User: A phenylalanine lies beside leucines in the strands of the site on my target, bacterial D-aminoacyl-tRNA deacylase.

The target sequence is: MRALLQRVQGASVAIQGDTIASIGPGLLVFLGIKKGDTDDHVQYLAKKVLQCRLFVSDNQKMGQDIRQVGGEILVVSQFTLYGNCRKGNRPSFDDAAPPQQAEDLYRHFLSQLKGAYDRVQAGKFAANMQVSLTNDGPVTLLLEHP

The starting binder, a 70-residue minibinder, is: GLRIYEFRIPATATLDELKEMLRRLDEEADDEDDEYNQIAKFALLQQIAMKMNGSDTAQIINNEFVVDDN

Here is the predicted structure of the unmutated complex.
């Protein structure tokens, strides 16, 4: 299971021009779910997203997490950022979980975050989404578990 | 265990340097480093899109960064 974290000044999701979720300063989280991912992977990775020390206080203190700074989280399901103009015969998504399994684990991931923190929004699973972001930094991490 | 991947882009990188970094990443990609390649590509494509659009804001549609053709 992978979570790509982007520190943002703001982010939003729109579907057919309608904004369905929007956050201020915080984290944009792209969640990728692969074959063989479990509920235990969800629980572990959700906890690690909340514990990542990506924020600096106004007094230049290092190593604050999203909850300590009162930031917002926007979760977007299973996203790959590959633009490849040189398309080989390489299958880029062979390790992706089946859609129903991916949706169940995505919903569980959201439930884990919302159970621990109230400033959590999400896109719509498997929708054609327009994701907009203004980076903060940039600070970009990829978390993988296992 | 948790694996954490970070890709750093020089603050002074030009658009041409970013495009060259992306080109080299695509040519030198190894399946063993798929996670590193994924974050590096995300970071590079984001910065390229922002520089091409002259904006601090990036937009993603269908898993692709939008570049203004106008």
């Amino acid at each position: 299971m992978r979570a790509l974290l982007q520190r943002v000044q703001g982010a939003s999701v729109a579907i057919q021009g309608d904004t369905i979720a929007s956050i201020g300063p915080g984290l944009l989280v792209f969640l990728g779910i692969k074959k063989g991912d479990t509920d235990d992977h969800v629980q572990y990775l959700a906890k690690k997203v909340l514990q990542c020390r990506l924020f600096v206080s106004d007094n230049q203190k290092m190593g604050q997490d999203i909850r300590q700074v009162g930031g917002e989280i926007l979760v977007v399901s299973q996203f790959t950022l590959y633009g490849n103009c040189r398309k080989g015969n390489r299958p880029s998504f062979d390790d992706a979980a089946p859609p129903q399994q991916a949706e169940d684990l995505y919903r569980h991931f959201l439930s884990q975050l919302k159970g621990a923190y109230d400033r959590v929004q999400a896109g719509k699973f498997a929708a054609n989404m327009q994701v907009s972001l203004t980076n903060d930094g940039p600070v970009t991490l990829l978390l993988e578990h296992p | 265990g948790l694996r954490i991947y970070e890709f750093r882009i020089p603050a002074t990188a030009t658009l041409d340097e970013l495009k060259e970094m992306l080109r080299r990443l695509d040519e030198e990609a190894d399946d063993e480093d798929d996670e590193y390649n994924q974050i590096a590509k995300f970071a590079l494509l984001q910065q390229i899109a922002m520089k091409m659009n002259g904006s601090d804001t990036a937009q993603i549609i269908n898993n692709e960064f939008v570049v203004d053709d106008n």

How do they fit together?

Advisor: That phenylalanine is the target's F30, and the binder's second helix lays F42 against it. The binder's first strand pairs with the target's backbone at L142 and E144, and its second at V131 and L133. All structures here are computed, and each effect on binding is a judgment drawn from the modelled interface, not a measurement.

User: The binder's I61, in the second strand, rests on the target's Q130. How does binding shift, if at all, with I61M?

Advisor: It isn't predicted to shift. Methionine rests on Q130 too, suggesting that either greasy side chain serves. The starting sequence remains the working design.

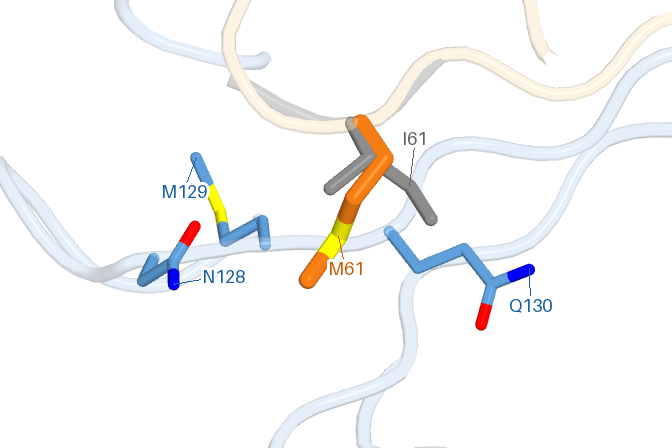
I61M beside the target's N128, M129 and Q130, with the old side chain gray, the new one orange and target residues blue. Here and below, any dashes link polar atoms that lie close in one sampled model; the text follows the consensus of the predictions, so the two can differ.

User: In the binder's second helix, N37 has no steady contact and Q47 grazes the target's N135 and P138. Does N37F/Q47R cost us anything?

Advisor: No, it gains predicted binding, and both substitutions enter the working design. F37 finds no steady partner and R47 only brushes P138. Elsewhere, the binder's D56 picks up a backbone hydrogen bond with the target's N135, but the substituted residues' own contacts don't explain the gain.

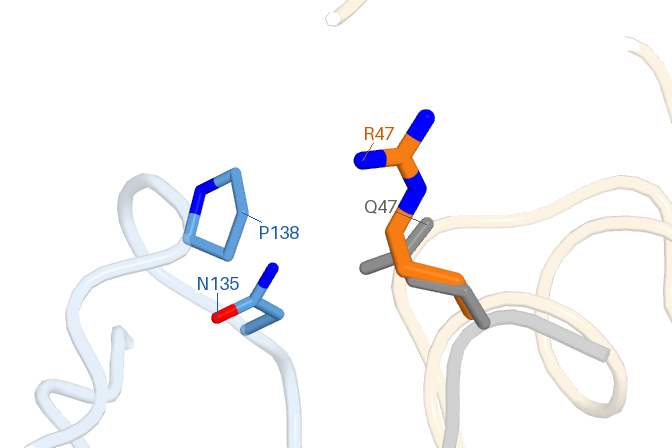
Q47R with the target's N135 and P138.

User: The binder's A11 sits in a loop, with no lasting target contact. What's A11K likely to do?

Advisor: Likely enhance binding, so K11 is carried forward. The lysine just skims the target's G137, too little to account for the improvement.

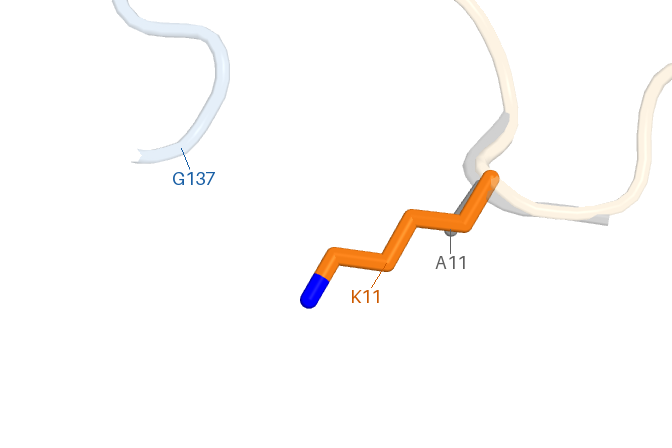
A11K with the target's G137.

User: In the binder's loops, D34 forms a salt bridge with the target's R2, and N63 lies against its Q78 and T80. Does binding shift with D34E/N63H?

Advisor: The prediction barely moves, and neither is kept. E34 preserves the bridge but comes near the target's negative D95. H63 retains the packing, reaches the target's F79 and hydrogen-bonds to Q78. Repulsion may offset the added contacts, or neither may matter much.

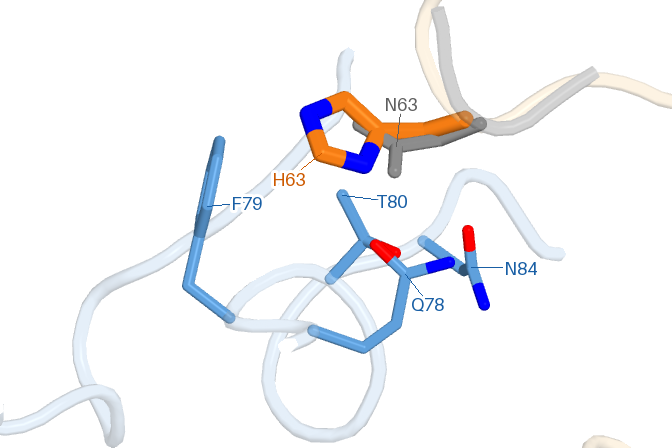
N63H with the target's Q78, F79, T80 and N84.

User: The binder's loop residue D56 pairs its backbone with the target's N135, and N63 still touches Q78 and T80. Does D56N/N63G cost us binding?

Advisor: No, the predicted gain is large, and this becomes the working design. N56 keeps the pairing and adds a hydrogen bond to N135's backbone, plausibly because an amide can donate where aspartate cannot. G63 hardly meets Q78, but the binder's neighboring N62 now packs against the target's N128 and hydrogen-bonds to the backbone of its M129. Both ends of the second strand look better secured, though neither substitution can take sole credit.

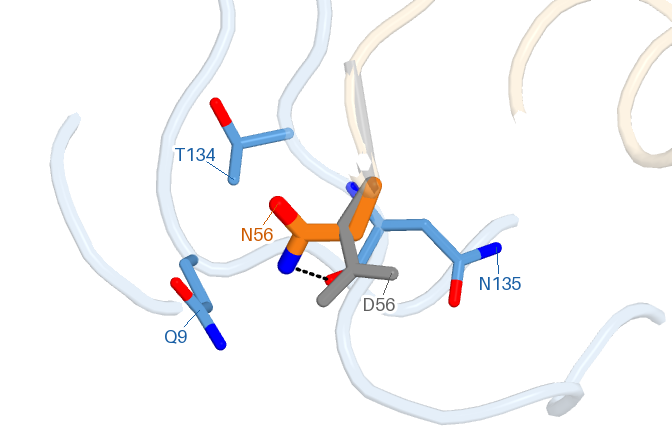
D56N with the target's Q9, T134 and N135.

User: The binder's D30, in a loop, leans on the target's K87, while its helical Q46 hydrogen-bonds to the target's Q6 and N135. What's D30S/Q46I likely to do?

Advisor: Likely diminish binding sharply, so it is dropped. S30 only grazes the target's R86. I46 touches Q6, but its hydrocarbon side chain cannot hydrogen-bond. Leaving those target amides without their partner is a plausible cause, although the serine may contribute.

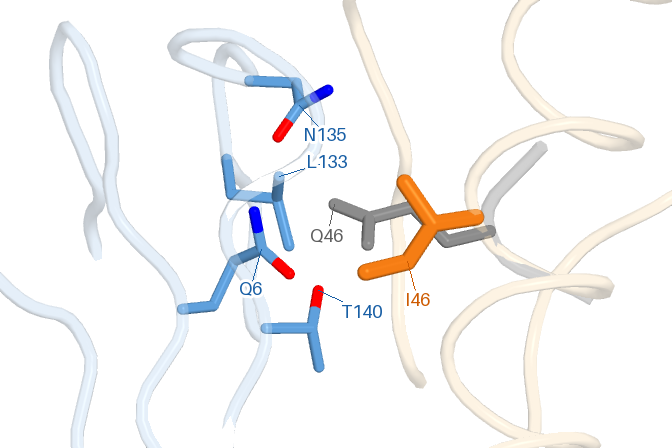
Q46I with the target's Q6, L133, N135 and T140.

User: The binder's E35 begins the second helix, bridging to the target's R2 and packing against L142 and the like-charged E144. Its I60, in the second strand, touches the target's F30 and pairs with V131. How does binding shift with E35P/I60L?

Advisor: It shifts upward in the prediction, and both join the working design. P35 still rests on R2, while L60 keeps the old contacts and adds packing against V131. The salt bridges to R2 from the binder's positions 34 and 35 disappear, but its D33 backbone now hydrogen-bonds there. Proline suits a helix's first turn and removes a charge beside E144, and leucine may fit its patch better. Either could be responsible.

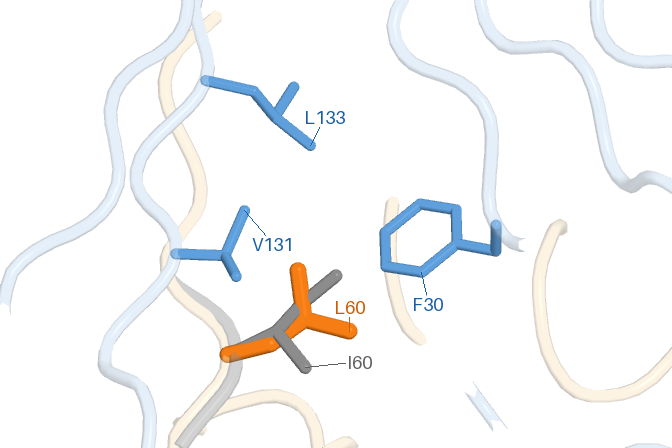
I60L with the target's F30, V131 and L133.

User: On that helix, the binder's I39 covers the target's L4, T140, L141 and L142, and F42 covers L4, F30 and T140. Does I39T/F42M cost us anything?

Advisor: Yes, a great deal of predicted binding, and the pair is discarded. T39 reaches only L142, and M42 only L4. A smaller, more polar residue and a flexible chain in place of a ring probably leave this hydrophobic surface poorly covered.

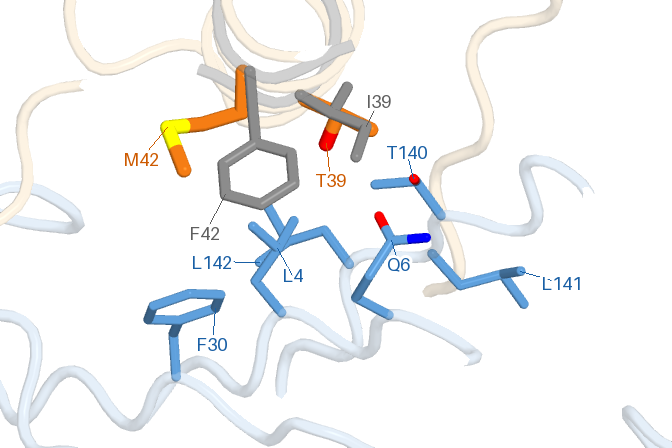
I39T/F42M with the target's L4, Q6, F30, T140, L141 and L142.

User: The binder's helical Q38 hydrogen-bonds to the target's R2 and to the backbone of L81, which it also packs against. G63 brushes the target's Q78. What's Q38V/G63N likely to do?

Advisor: Likely nothing, and the working design stands. V38 exchanges the hydrogen bonds for nonpolar contact with L81 and the target's L142, while N63 packs against Q78 and hydrogen-bonds to it. Restoring asparagine without an evident penalty hints that glycine is dispensable, unless the valine compensates.

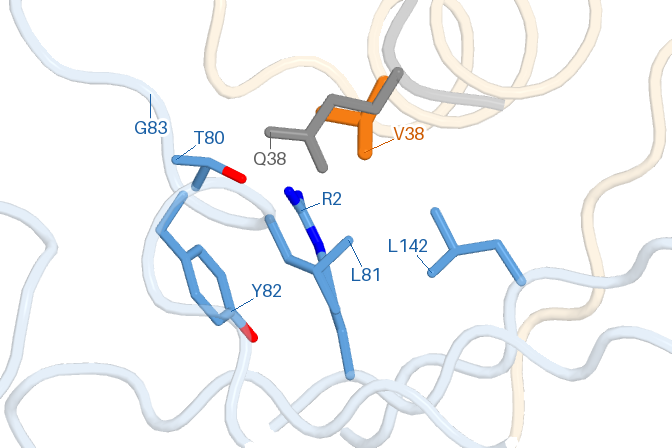
Q38V with the target's R2, T80, L81, Y82, G83 and L142.

User: Then take Q38V alone, replacing the glutamine that holds the target's R2 and L81. Does binding shift?

Advisor: No shift is predicted, so Q38 stays. Valine again lies against L81 and L142, apparently a fair trade for the hydrogen bonds. That also points toward D56N as the larger part of the D56N/N63G gain, though only indirectly.

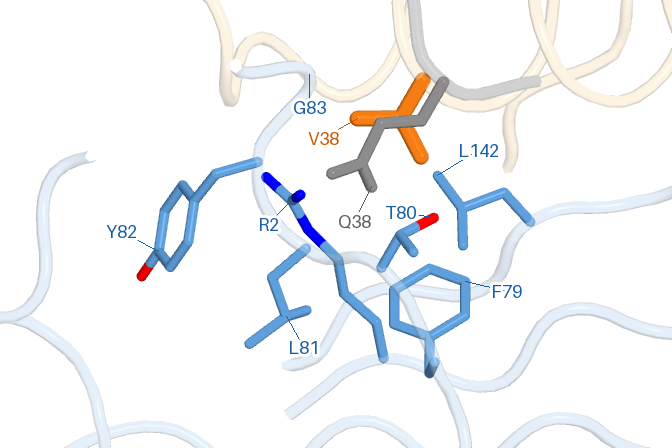
Q38V with the target's R2, F79, T80, L81, Y82, G83 and L142.

User: The binder's loop residue E32 skims the target's G83. With Q38 again starting against R2 and L81, does E32V/Q38V cost us anything?

Advisor: No cost is predicted; binding holds, and neither is adopted. V38 packs as before and V32 meets the target's N84, while the binder's D33 leaves the target's Y82. This loop seems able to rearrange with little consequence.

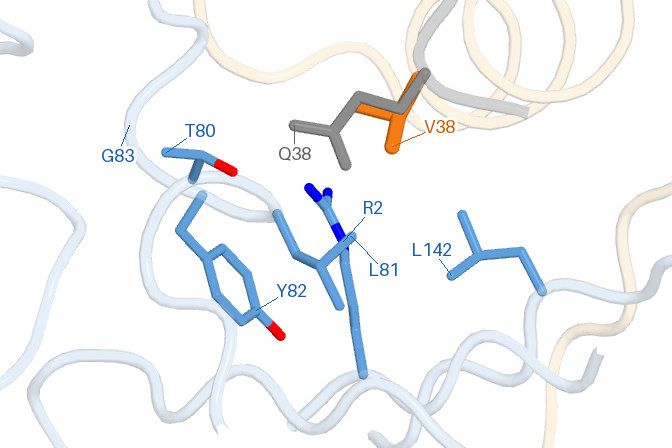
Q38V with the target's R2, T80, L81, Y82, G83 and L142.

User: In the first strand, the binder's R3 pairs its backbone with the target's E144. The binder's D30 now has no steady contact. What's R3K/D30N likely to do?

Advisor: Likely nothing, so the working design is unchanged. K3 keeps the pairing and adds a salt bridge to E144, while N30 stays unengaged. The bridge may add little because water competes well for surface charges.

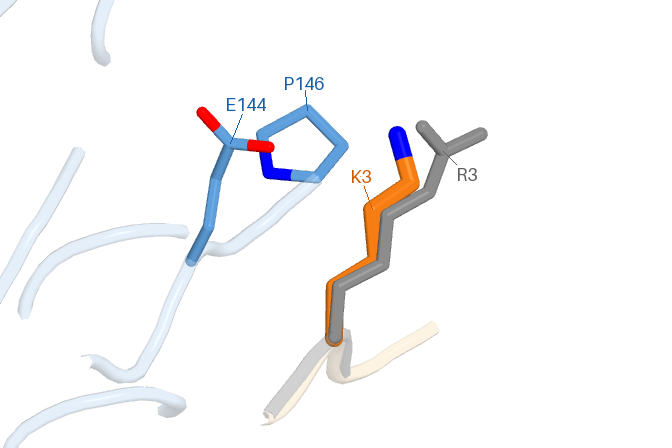
R3K with the target's E144 and P146.

User: The binder's helical M50 packs against the target's N135, whose backbone N56 holds. How does binding shift with M50Y/N56T?

Advisor: It shifts far downward in the prediction, and both are set aside. Y50 packs against N135 and hydrogen-bonds to it, but T56 retains only the backbone pairing. The binder's Q46 also loses N135, and its A58 leaves the target's L133. The bulky ring may crowd this corner, or the asparagine's extra bond may be missed.

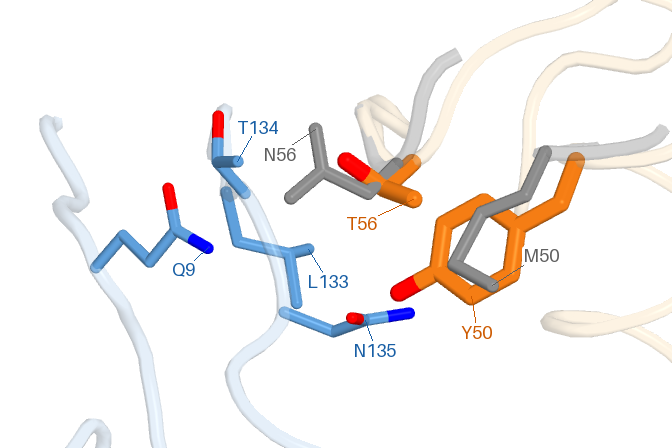
M50Y/N56T with the target's Q9, L133, T134 and N135.

User: Just ahead of the first strand, the binder's L2 rests on the target's helical Y44 and K48, with a backbone hydrogen bond to Y44. N56 holds N135. Does L2F/N56L cost us binding?

Advisor: Yes, predicted binding falls steeply, and the pair is not kept. The binder has no reliable modelled placement, so there are no new contacts to read. Leucine lacks asparagine's hydrogen-bonding amide, and phenylalanine might fit poorly against the helix, but the cause remains open.

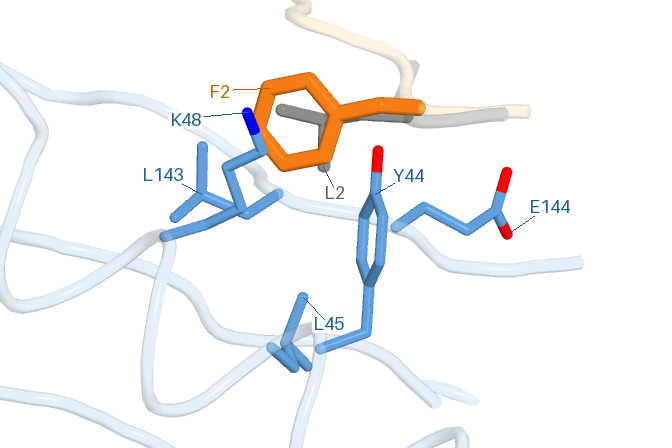
L2F with the target's Y44, L45, K48, L143 and E144.

User: The binder's F42 spans the target's L4, F30 and T140. What's F42V alone likely to do?

Advisor: Likely diminish binding greatly, so F42 remains. Valine touches L4 but falls short of F30 and T140, just as methionine does. This single substitution isolates position 42, and it suggests that the ring's breadth is needed to fill the patch.

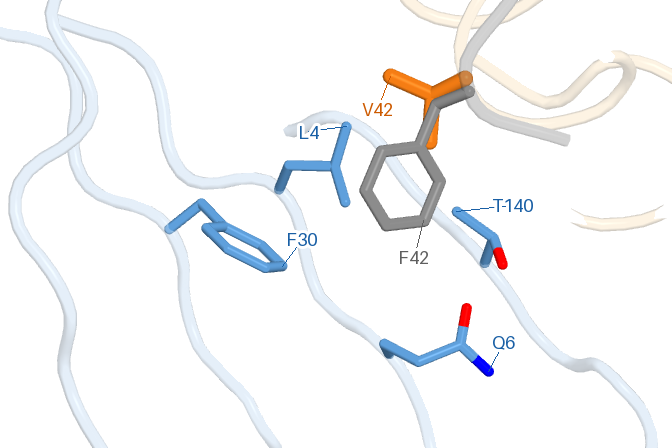
F42V with the target's L4, Q6, F30 and T140.

User: The binder's P35 rests on the target's R2, and I39 covers L4 and T140 through L142. Does binding shift with P35D/I39A?

Advisor: A large downward shift is predicted, and neither goes forward. D35 forms a salt bridge with R2 but puts negative charge back beside the target's E144. A39, like threonine, reaches only L142. Lost hydrophobic coverage would fit both designs that shrink I39, though each carries a second substitution.

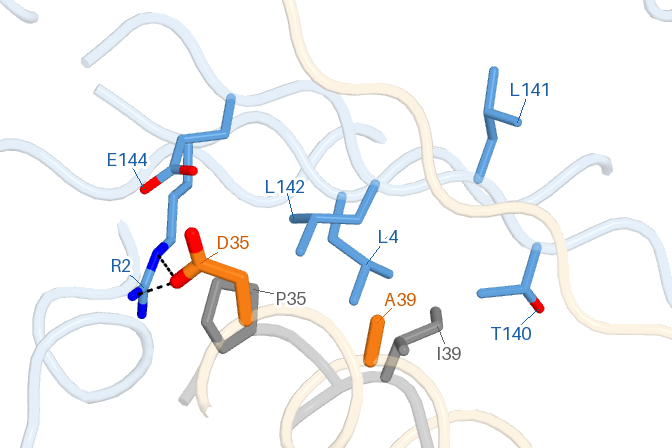
P35D/I39A with the target's R2, L4, T140, L141, L142 and E144.

User: The binder's Q46 hydrogen-bonds to the target's Q6 and N135. Does Q46D cost us anything?

Advisor: No, binding is expected to hold, and the working design keeps Q46. Aspartate bonds to the same partners despite being shorter and charged. Set beside the isoleucine design, this suggests that hydrogen bonding matters more here than the exact side chain.

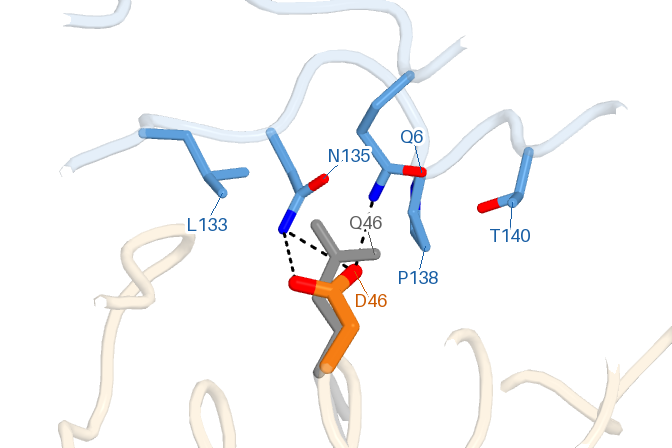
Q46D with the target's Q6, L133, N135, P138 and T140.

User: In the first strand, the binder's Y5 pairs with and packs against the target's L142, while F42 covers L4, F30 and T140. What's Y5M/F42M likely to do?

Advisor: Likely diminish binding severely, and it is discarded. No trustworthy arrangement of the complex emerges. Losing the F42 ring may be enough, given the other designs at that position, so Y5's share is unknown.

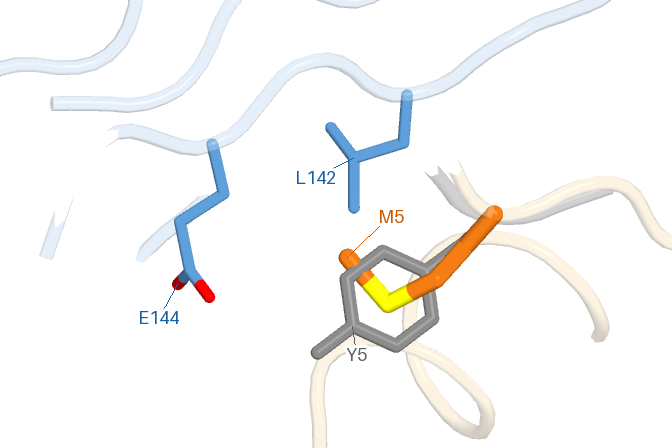
Y5M with the target's L142 and E144.

User: Which design comes out best overall?

Advisor: The one carrying A11K/E35P/N37F/Q47R/D56N/I60L/N63G, which has a confidently modelled interface and is predicted to bind far better than the start.

Its sequence is: GLRIYEFRIPKTATLDELKEMLRRLDEEADDEDDPYFQIAKFALLQRIAMKMNGSNTAQLINGEFVVDDN

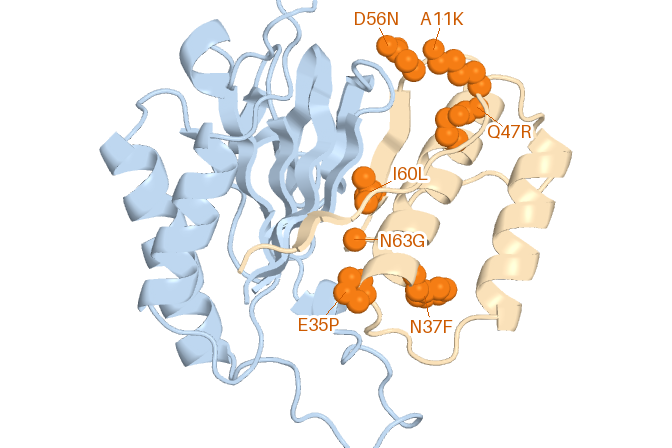
The whole final complex, with the target pale blue, the binder pale orange and side chains that differ from the start as orange spheres.

User: So what does this target want from a binder?

Advisor: The predictions favor a helix covering the target's hydrophobic strand surface, with binder strands pairing along V131 to N135 and L142 to E144. The clearest preference is for the binder's F42 ring over the target's L4, F30 and T140. Evidence from paired substitutions also favors a large aliphatic residue at binder position 39, asparagine at 56 against the target's N135 backbone, and proline at 35 together with leucine at 60. Position 46 seems to need a hydrogen-bonding side chain, glutamine or aspartate, for the target's Q6 and N135.

Binder positions 3, 32, 38, 61 and 63 tolerate the alternatives tried, while K11 and the F37/R47 pair are favored for reasons the contacts don't show. The predictions argue against shrinking 39 or 42, making 46 nonpolar, or giving up the amide at 56. They also give little reason to expect that an added salt bridge can replace lost hydrophobic packing.